Designing an antibody Fv against a bacterial cupin

The target was a cupin from bacteria: MSTYEQVIEHKSFSEPDETREFSHGKAEILRIGHSEVGRFTFRPGWRWTNDIQPLAQTPTCQAPHFQYHVAGKLAILMDDGTEIIAGPGDITSLPAGHDAWVVGDEAVVVVDWFGASNYARKA

The starting Fv, with its heavy chain (HC) and light chain (LC) each numbered sequentially, was: VH: QVQLVQSGAEVKKPGASVKVSCKASGYTFTHYIIHWVRQAPGQGLEWMGRIYTVSDVPKYAPRLQDRVTMTRDTSTSTVYMELSSLRSEDTAVYYCARLDMKDFGIKYWGQGTTVTVSS VL: DVVMTQSPLSLPVTLGQPASISCKSSQSLLYGSGYTFLNWFQQRPGQSPRRLIYEISKLSSGVPDRFSGSGSGTDFTLKISRVEAEDVGVYYCMQQRPGILTFGQGTRLEIK

Folding the sequences together gives this model.
Amino acid sequence: MSTYEQVIEHKSFSEPDETREFSHGKAEILRIGHSEVGRFTFRPGWRWTNDIQPLAQTPTCQAPHFQYHVAGKLAILMDDGTEIIAGPGDITSLPAGHDAWVVGDEAVVVVDWFGASNYARKA
Amino acid sequence: QVQLVQSGAEVKKPGASVKVSCKASGYTFTHYIIHWVRQAPGQGLEWMGRIYTVSDVPKYAPRLQDRVTMTRDTSTSTVYMELSSLRSEDTAVYYCARLDMKDFGIKYWGQGTTVTVSS
Amino acid sequence: DVVMTQSPLSLPVTLGQPASISCKSSQSLLYGSGYTFLNWFQQRPGQSPRRLIYEISKLSSGVPDRFSGSGSGTDFTLKISRVEAEDVGVYYCMQQRPGILTFGQGTRLEIK
Repeated sequence: MSTYEQVIEHKSFSEPDETREFSHGKAEILRIGHSEVGRFTFRPGWRWTNDIQPLAQTPTCQAPHFQYHVAGKLAILMDDGTEIIAGPGDITSLPAGHDAWVVGDEAVVVVDWFGASNYARKA
Repeated sequence: QVQLVQSGAEVKKPGASVKVSCKASGYTFTHYIIHWVRQAPGQGLEWMGRIYTVSDVPKYAPRLQDRVTMTRDTSTSTVYMELSSLRSEDTAVYYCARLDMKDFGIKYWGQGTTVTVSS
Repeated sequence: DVVMTQSPLSLPVTLGQPASISCKSSQSLLYGSGYTFLNWFQQRPGQSPRRLIYEISKLSSGVPDRFSGSGSGTDFTLKISRVEAEDVGVYYCMQQRPGILTFGQGTRLEIK
């Protein structure tokens, strides 16, 4: 087994490693600590099935998420019918199979440790 | 221009079933949640359940979950509510209603379907 | 299970006078990060319900500003500053937790 040695890294979403624009929003990606961290901004009117589904080509989002909610209200509807509304200060751990949309007139901002799920991967 | 148009009135005997339809237009059908609400004569509004039309997943009121089935047909943009083992107490006007995504509220209602259960 | 209780159940009012309807929940309606999805509906005779107020106090589009909503926690109020003939009908409060709706029993408003 190889060992992982942590070194000091410091990055800011003011200078993201990648920005992906989509209808009503964007994803800003930082690659840090052998992981990826995303800051997603969803503007009012954003909904996964309207704005992302054309790119993802699945009925609902099949990516798991581990997120900290910074701003706005995000409605989340799981394929099994479970519904939540997450707001500032909330943490969500979402399995595959969900839809989501912005509630109200404030943009949603979340930080997502999408790449963190891969940190234990062996080379 | 969102419209929900429901099927016509029905008269049923106790023990039968009824299936009420709600045809949607003016929006992308599979992107919205439809609720069903009924109202007995002279009574208030009672939530029956809702269906998520993307994944065809319903959630029912506990009082009705053993007798109600909600389905959808994406090819006709129609949601169905079926209530079985009818009783006289099921005599009511049945409404479908759509969730408004912007404020997470119920804004758009069908015209209602009268179901009369009598012997 | 949340129970929504309205008072009064019958409300005769003189034209031009104010009206007030109370709605109480059996438990706090604060959801998650402090949001409350408390709505008010009007149902005129022979018609489908019409939304008046959402999120406690926000006026729905096309609703006259003589309607207002207030409250927090378990206690909520709908007010009509000056009742008009067209206001005759039944008024319902409704709470929404994600996936579940609960209505009050209704308040019938009539002109004396």

Every structure and binding outcome here came from computation, and none was measured.

1. The first round tried LC G32→S, at a CDR-L1 glycine that had no steady contact with the target. In silico, the variant's affinity fell far below that of the starting design. It could not be placed on the target with confidence, and the contacts do not explain why. Glycine allows backbone angles that other residues resist, so perhaps the loop needed it to hold its shape.

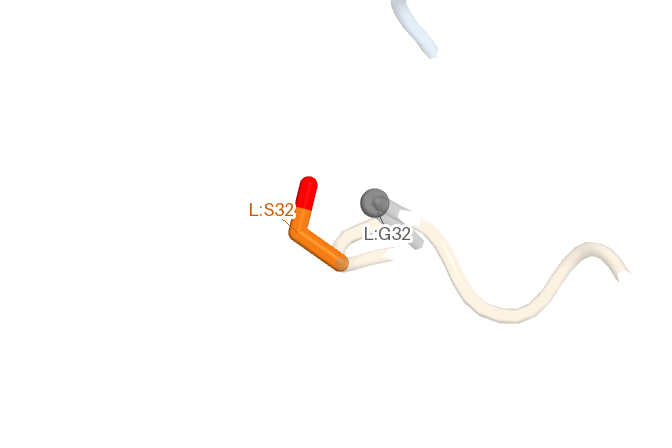
The site of LC G32→S, with no target residue near enough to draw; close-ups show the old side chain in gray, the new one in orange and target residues in blue. These views use one predicted model apiece and draw its polar contacts as dashes; the text goes by what most predictions agree on, which may be fewer bonds.

2. Next came HC M101→L in CDR-H3, where the methionine lay against target R47 and W101. The prediction gave reason to expect neither stronger nor weaker binding, so the starting design stayed. Leucine touched the same two residues and added a hydrogen bond from its backbone to target W101. One hydrophobic side chain apparently stood in for another of similar size.

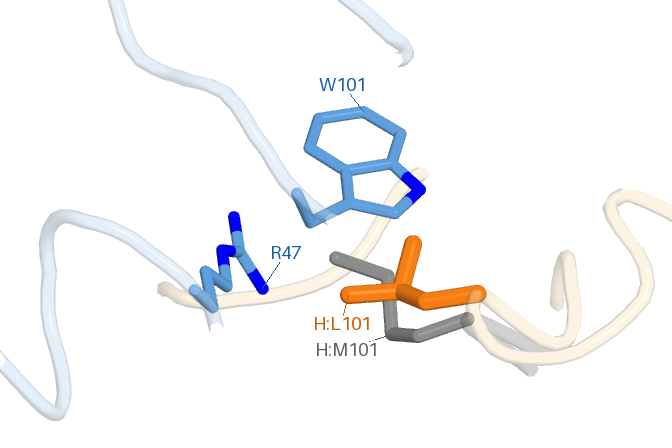
HC M101→L beside target R47 and W101.

3. This round combined HC M101→T + LC P98→E. The methionine rested on target R47 and W101, and the CDR-L3 proline on target E83, I84 and I85. Carrying both swaps, the binder was predicted to interact far more weakly than the starting design. No reliable pose emerged. Threonine may have been too short and polar, or glutamate may have reshaped the loop or repelled target E83, but the two effects could not be separated.

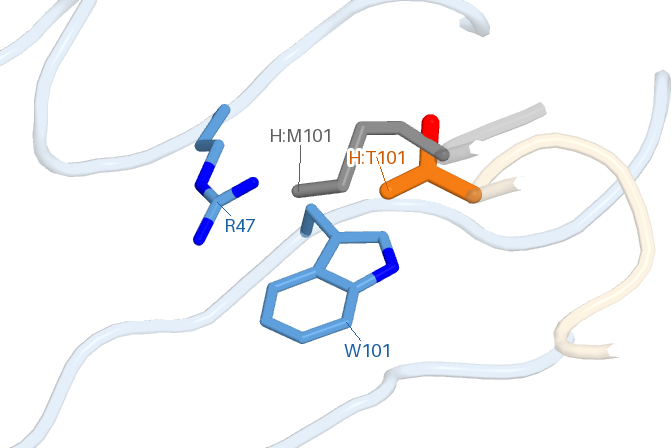
HC M101→T with target R47 and W101.

4. The swap HC F104→R replaced a CDR-H3 phenylalanine nestled against target I85, W101 and V103. Its computed effect on binding was strongly negative, and it was dropped. The modelled complex was too uncertain to show new contacts. Most likely, this hydrophobic patch suited an aromatic ring and offered little compensation for burying a charge.

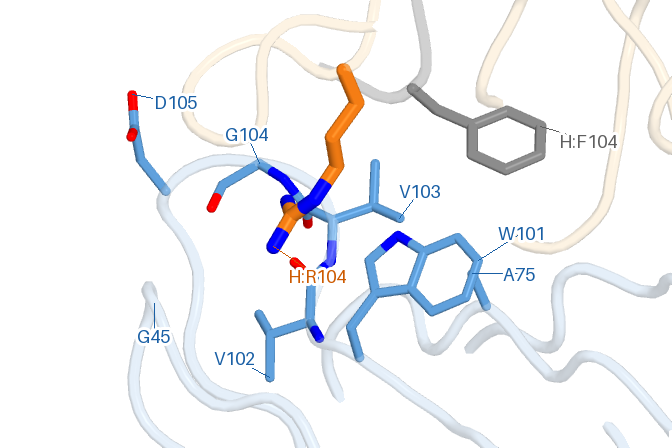
HC F104→R, with the variant laid onto the earlier design's pose, among target residues including A75, W101 and V103.

5. Then came LC Y35→D + LC G99→L. The CDR-L1 tyrosine touched target K73 and G87, while the backbone of the CDR-L3 glycine hydrogen-bonded to target E83. In silico, affinity was on par with the starting design, which was retained. The aspartate formed a salt bridge with target K73, and the leucine kept the backbone bond while packing against target E83. HC T30 and HC V54 gained contacts with target R47 and T49, respectively. However, LC E55 lost its own salt bridge to target K73, LC S33 its hydrogen bond to target D90, and HC H31 its contact with target T49. The pair seemed to trade old interactions for new ones of similar worth.

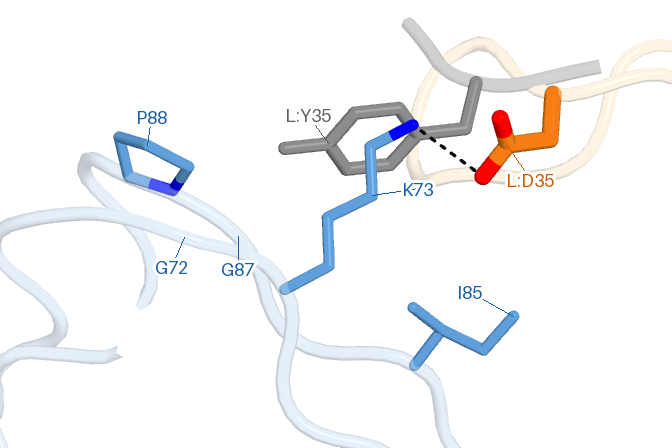
LC Y35→D near target K73, I85, G87 and P88.

6. In LC Y31→K, the outgoing CDR-L1 tyrosine leaned on target I85 and hydrogen-bonded to its backbone. There was reason to expect about the same binding as before, and the swap was not kept. Lysine found no lasting partner, and nearby LC S33 lost its packing on target G87 and its bond to target D90. These contacts therefore seemed to contribute little overall.

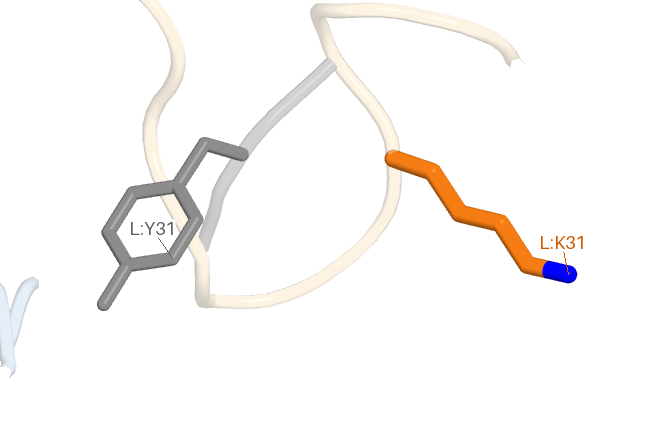
LC Y31→K, with the old binder laid onto the new pose and no target residue close enough to draw.

7. The next swap was HC I33→F in CDR-H1, where isoleucine touched target L77. Carrying it, the binder formed a stronger predicted interaction than the starting design and became the best design so far. Phenylalanine kept target L77 and also reached E83 and W101. Around it, HC H31 traded contacts with target T49 and N50 for packing on R47, HC M101 lost its contact with target R47, and HC K102 settled against target G104. The larger ring probably filled space that isoleucine had left open.

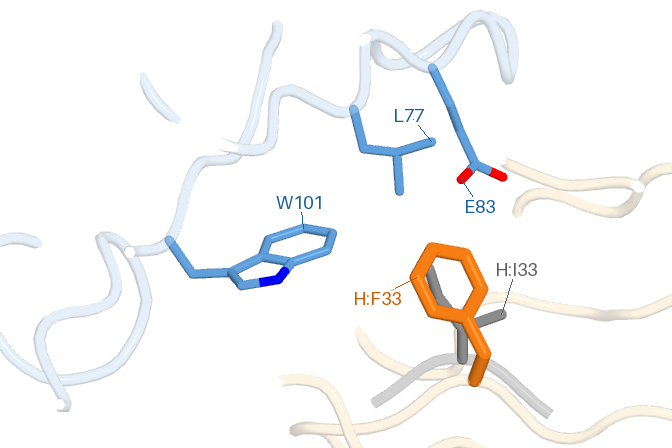
HC I33→F with target L77, E83 and W101.

8. On that background came HC V57→I + LC F37→L. The CDR-H2 valine only grazed target D79, D80 and G81, and the CDR-L1 phenylalanine lay on target I85. The modelled effect on binding was positive, and both swaps entered the best design so far. Isoleucine packed against target D79, whereas leucine had no steady contact. HC H31 gained a hydrogen bond to target R47 as HC Y52 lost one, and LC P98 picked up contact with target I84. Isoleucine's extra carbon may have helped, but neither swap was tested alone, so the credit belonged to the pair.

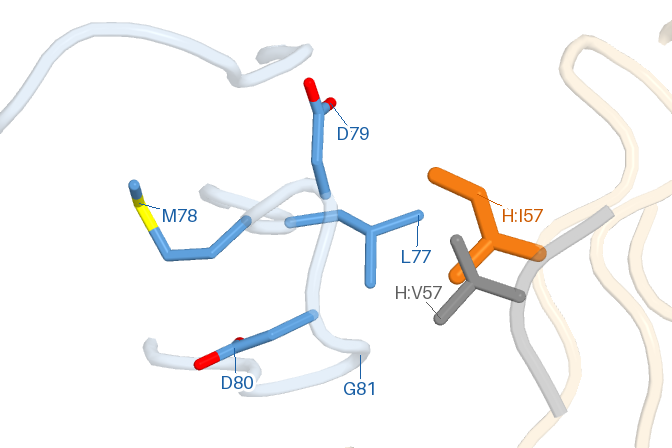
HC V57→I beside the target stretch from L77 to G81.

9. The swap HC K102→R changed a CDR-H3 lysine that touched target G104, shared a backbone-to-backbone hydrogen bond with it, and formed a salt bridge with target D105. Computed affinity was level with that of the best design so far, so lysine stayed. Arginine reproduced all three interactions, and HC M101 regained contact with target R47. Either positive side chain appeared to serve.

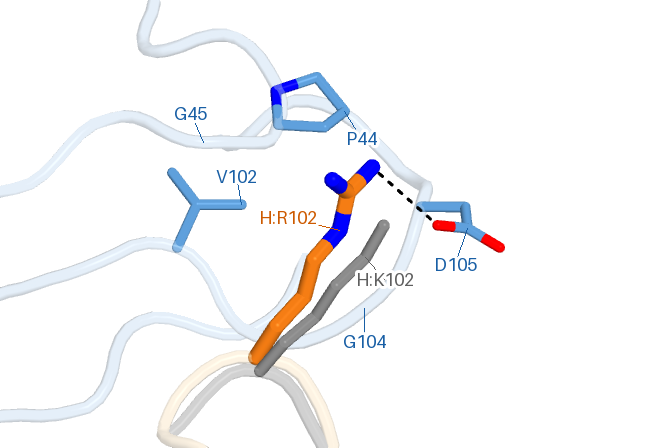
HC K102→R near target residues including G104 and D105.

10. This round paired HC M101→L + HC F104→N. The methionine now held target W101 through packing and a backbone hydrogen bond, and the phenylalanine covered target A75, I85, W101 and V103. There was reason to expect far weaker binding than with the best design so far, and the pair was discarded. It yielded no trustworthy pose. Since leucine had been tolerated in round 2, suspicion fell on the small, polar asparagine.

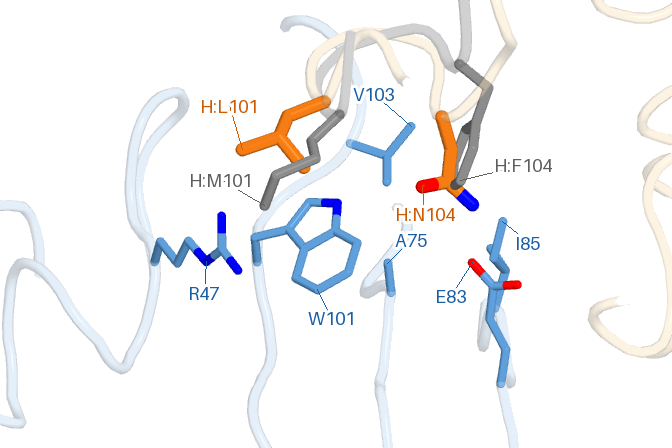
HC M101→L + HC F104→N with target R47, A75, E83, I85, W101 and V103.

11. Then HC M101→L was tried alone, again replacing the methionine that lay on target W101. With this swap, the predicted interaction matched that of the best design so far, which kept its place. Leucine preserved both the packing and the backbone bond, although HC K102 no longer packed against target G104. This strengthened the inference that asparagine had caused the previous loss.

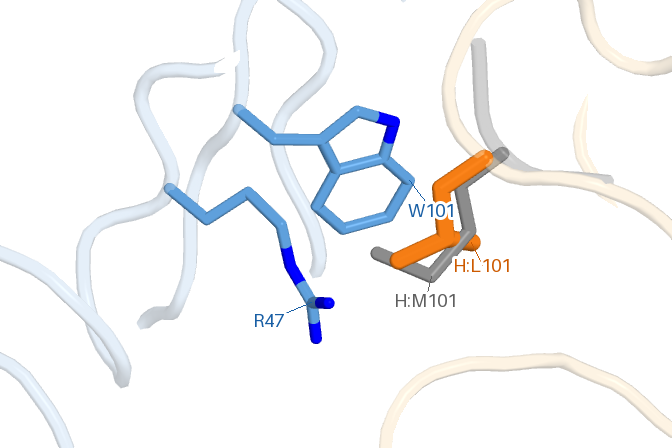
HC M101→L next to target R47 and W101.

12. Next was HC Y52→K + LC P98→M. The CDR-H2 tyrosine touched target L77 and D99 and hydrogen-bonded to the latter, while the proline lay along target E83, I84 and I85. The predicted effect on binding was strongly negative, and neither swap was carried forward. No dependable complex was obtained. Lysine might in principle have paired with target D99, but could hardly replace a flat ring's packing. Losing proline's rigidity was also a plausible cause, since both rounds that removed it fared badly, though neither isolated it.

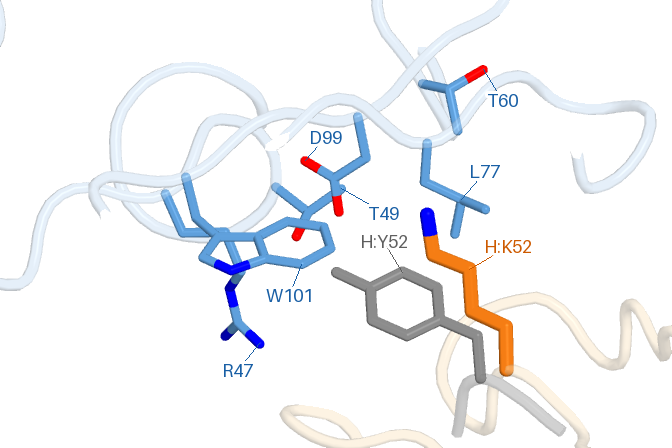
HC Y52→K, with the variant laid onto the earlier design's pose, near target residues including L77, D99 and W101.

13. In HC S55→L, the outgoing CDR-H2 serine just brushed target T60. In silico, affinity improved over the best design so far, and this variant took its place. Leucine packed against target T49, T60 and D99, and LC S33 recovered its hydrogen bond to target D90. The longer side chain probably reached the carbon-bearing parts of these polar residues, covering surface that serine could not.

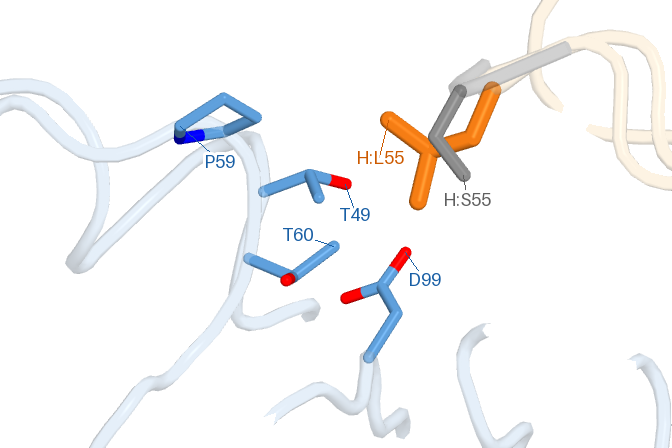
HC S55→L with target T49, P59, T60 and D99.

14. The swap HC F104→N was then made alone, removing the ring that sat on target A75, I85, W101 and V103. Binding was expected to be far weaker than with the best design so far, so phenylalanine stayed. The variant had no convincing placement on the target. With both arginine and asparagine faring so poorly here, the likeliest explanation was that this patch needed a large hydrophobic partner.

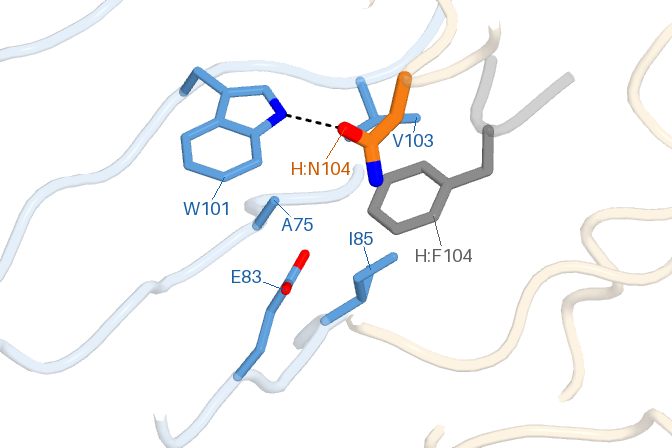
HC F104→N among target A75, E83, I85, W101 and V103.

The overall best design came from round 13 and carried HC I33→F + HC S55→L + HC V57→I + LC F37→L. It was predicted to bind far better than the start, with moderate confidence in its modelled interface. Its sequence was: VH: QVQLVQSGAEVKKPGASVKVSCKASGYTFTHYFIHWVRQAPGQGLEWMGRIYTVLDIPKYAPRLQDRVTMTRDTSTSTVYMELSSLRSEDTAVYYCARLDMKDFGIKYWGQGTTVTVSS VL: DVVMTQSPLSLPVTLGQPASISCKSSQSLLYGSGYTLLNWFQQRPGQSPRRLIYEISKLSSGVPDRFSGSGSGTDFTLKISRVEAEDVGVYYCMQQRPGILTFGQGTRLEIK

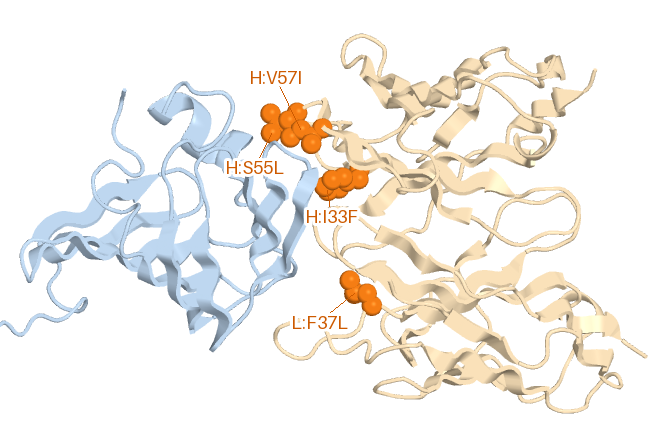
The whole final complex, with the target in pale blue, the binder in pale orange and the side chains that differ from the start as orange spheres.

So what does this cupin want from a binder? The predictions favored aromatic cover for the hydrophobic surface formed by target A75, L77, I85, W101 and V103. The clearest evidence was for phenylalanine at HC 104 and HC 33, with HC Y52 and LC P98 implicated only through paired swaps. They also favored larger aliphatic side chains where CDR-H2 had scarcely reached the target: leucine at HC 55 and, in company with LC L37, isoleucine at HC 57.

Around that core, either lysine or arginine at HC 102 paired with target D105, and either methionine or leucine at HC 101 covered target W101. HC R50 formed a salt bridge with target E83 but was never varied. LC 31, and LC 35 together with LC 99, tolerated the swaps tried without predicted gain. The predictions argued against polar or charged residues at HC 104, against serine in place of LC G32 even though that glycine made no steady contact, and, less certainly, against giving up HC Y52 or LC P98.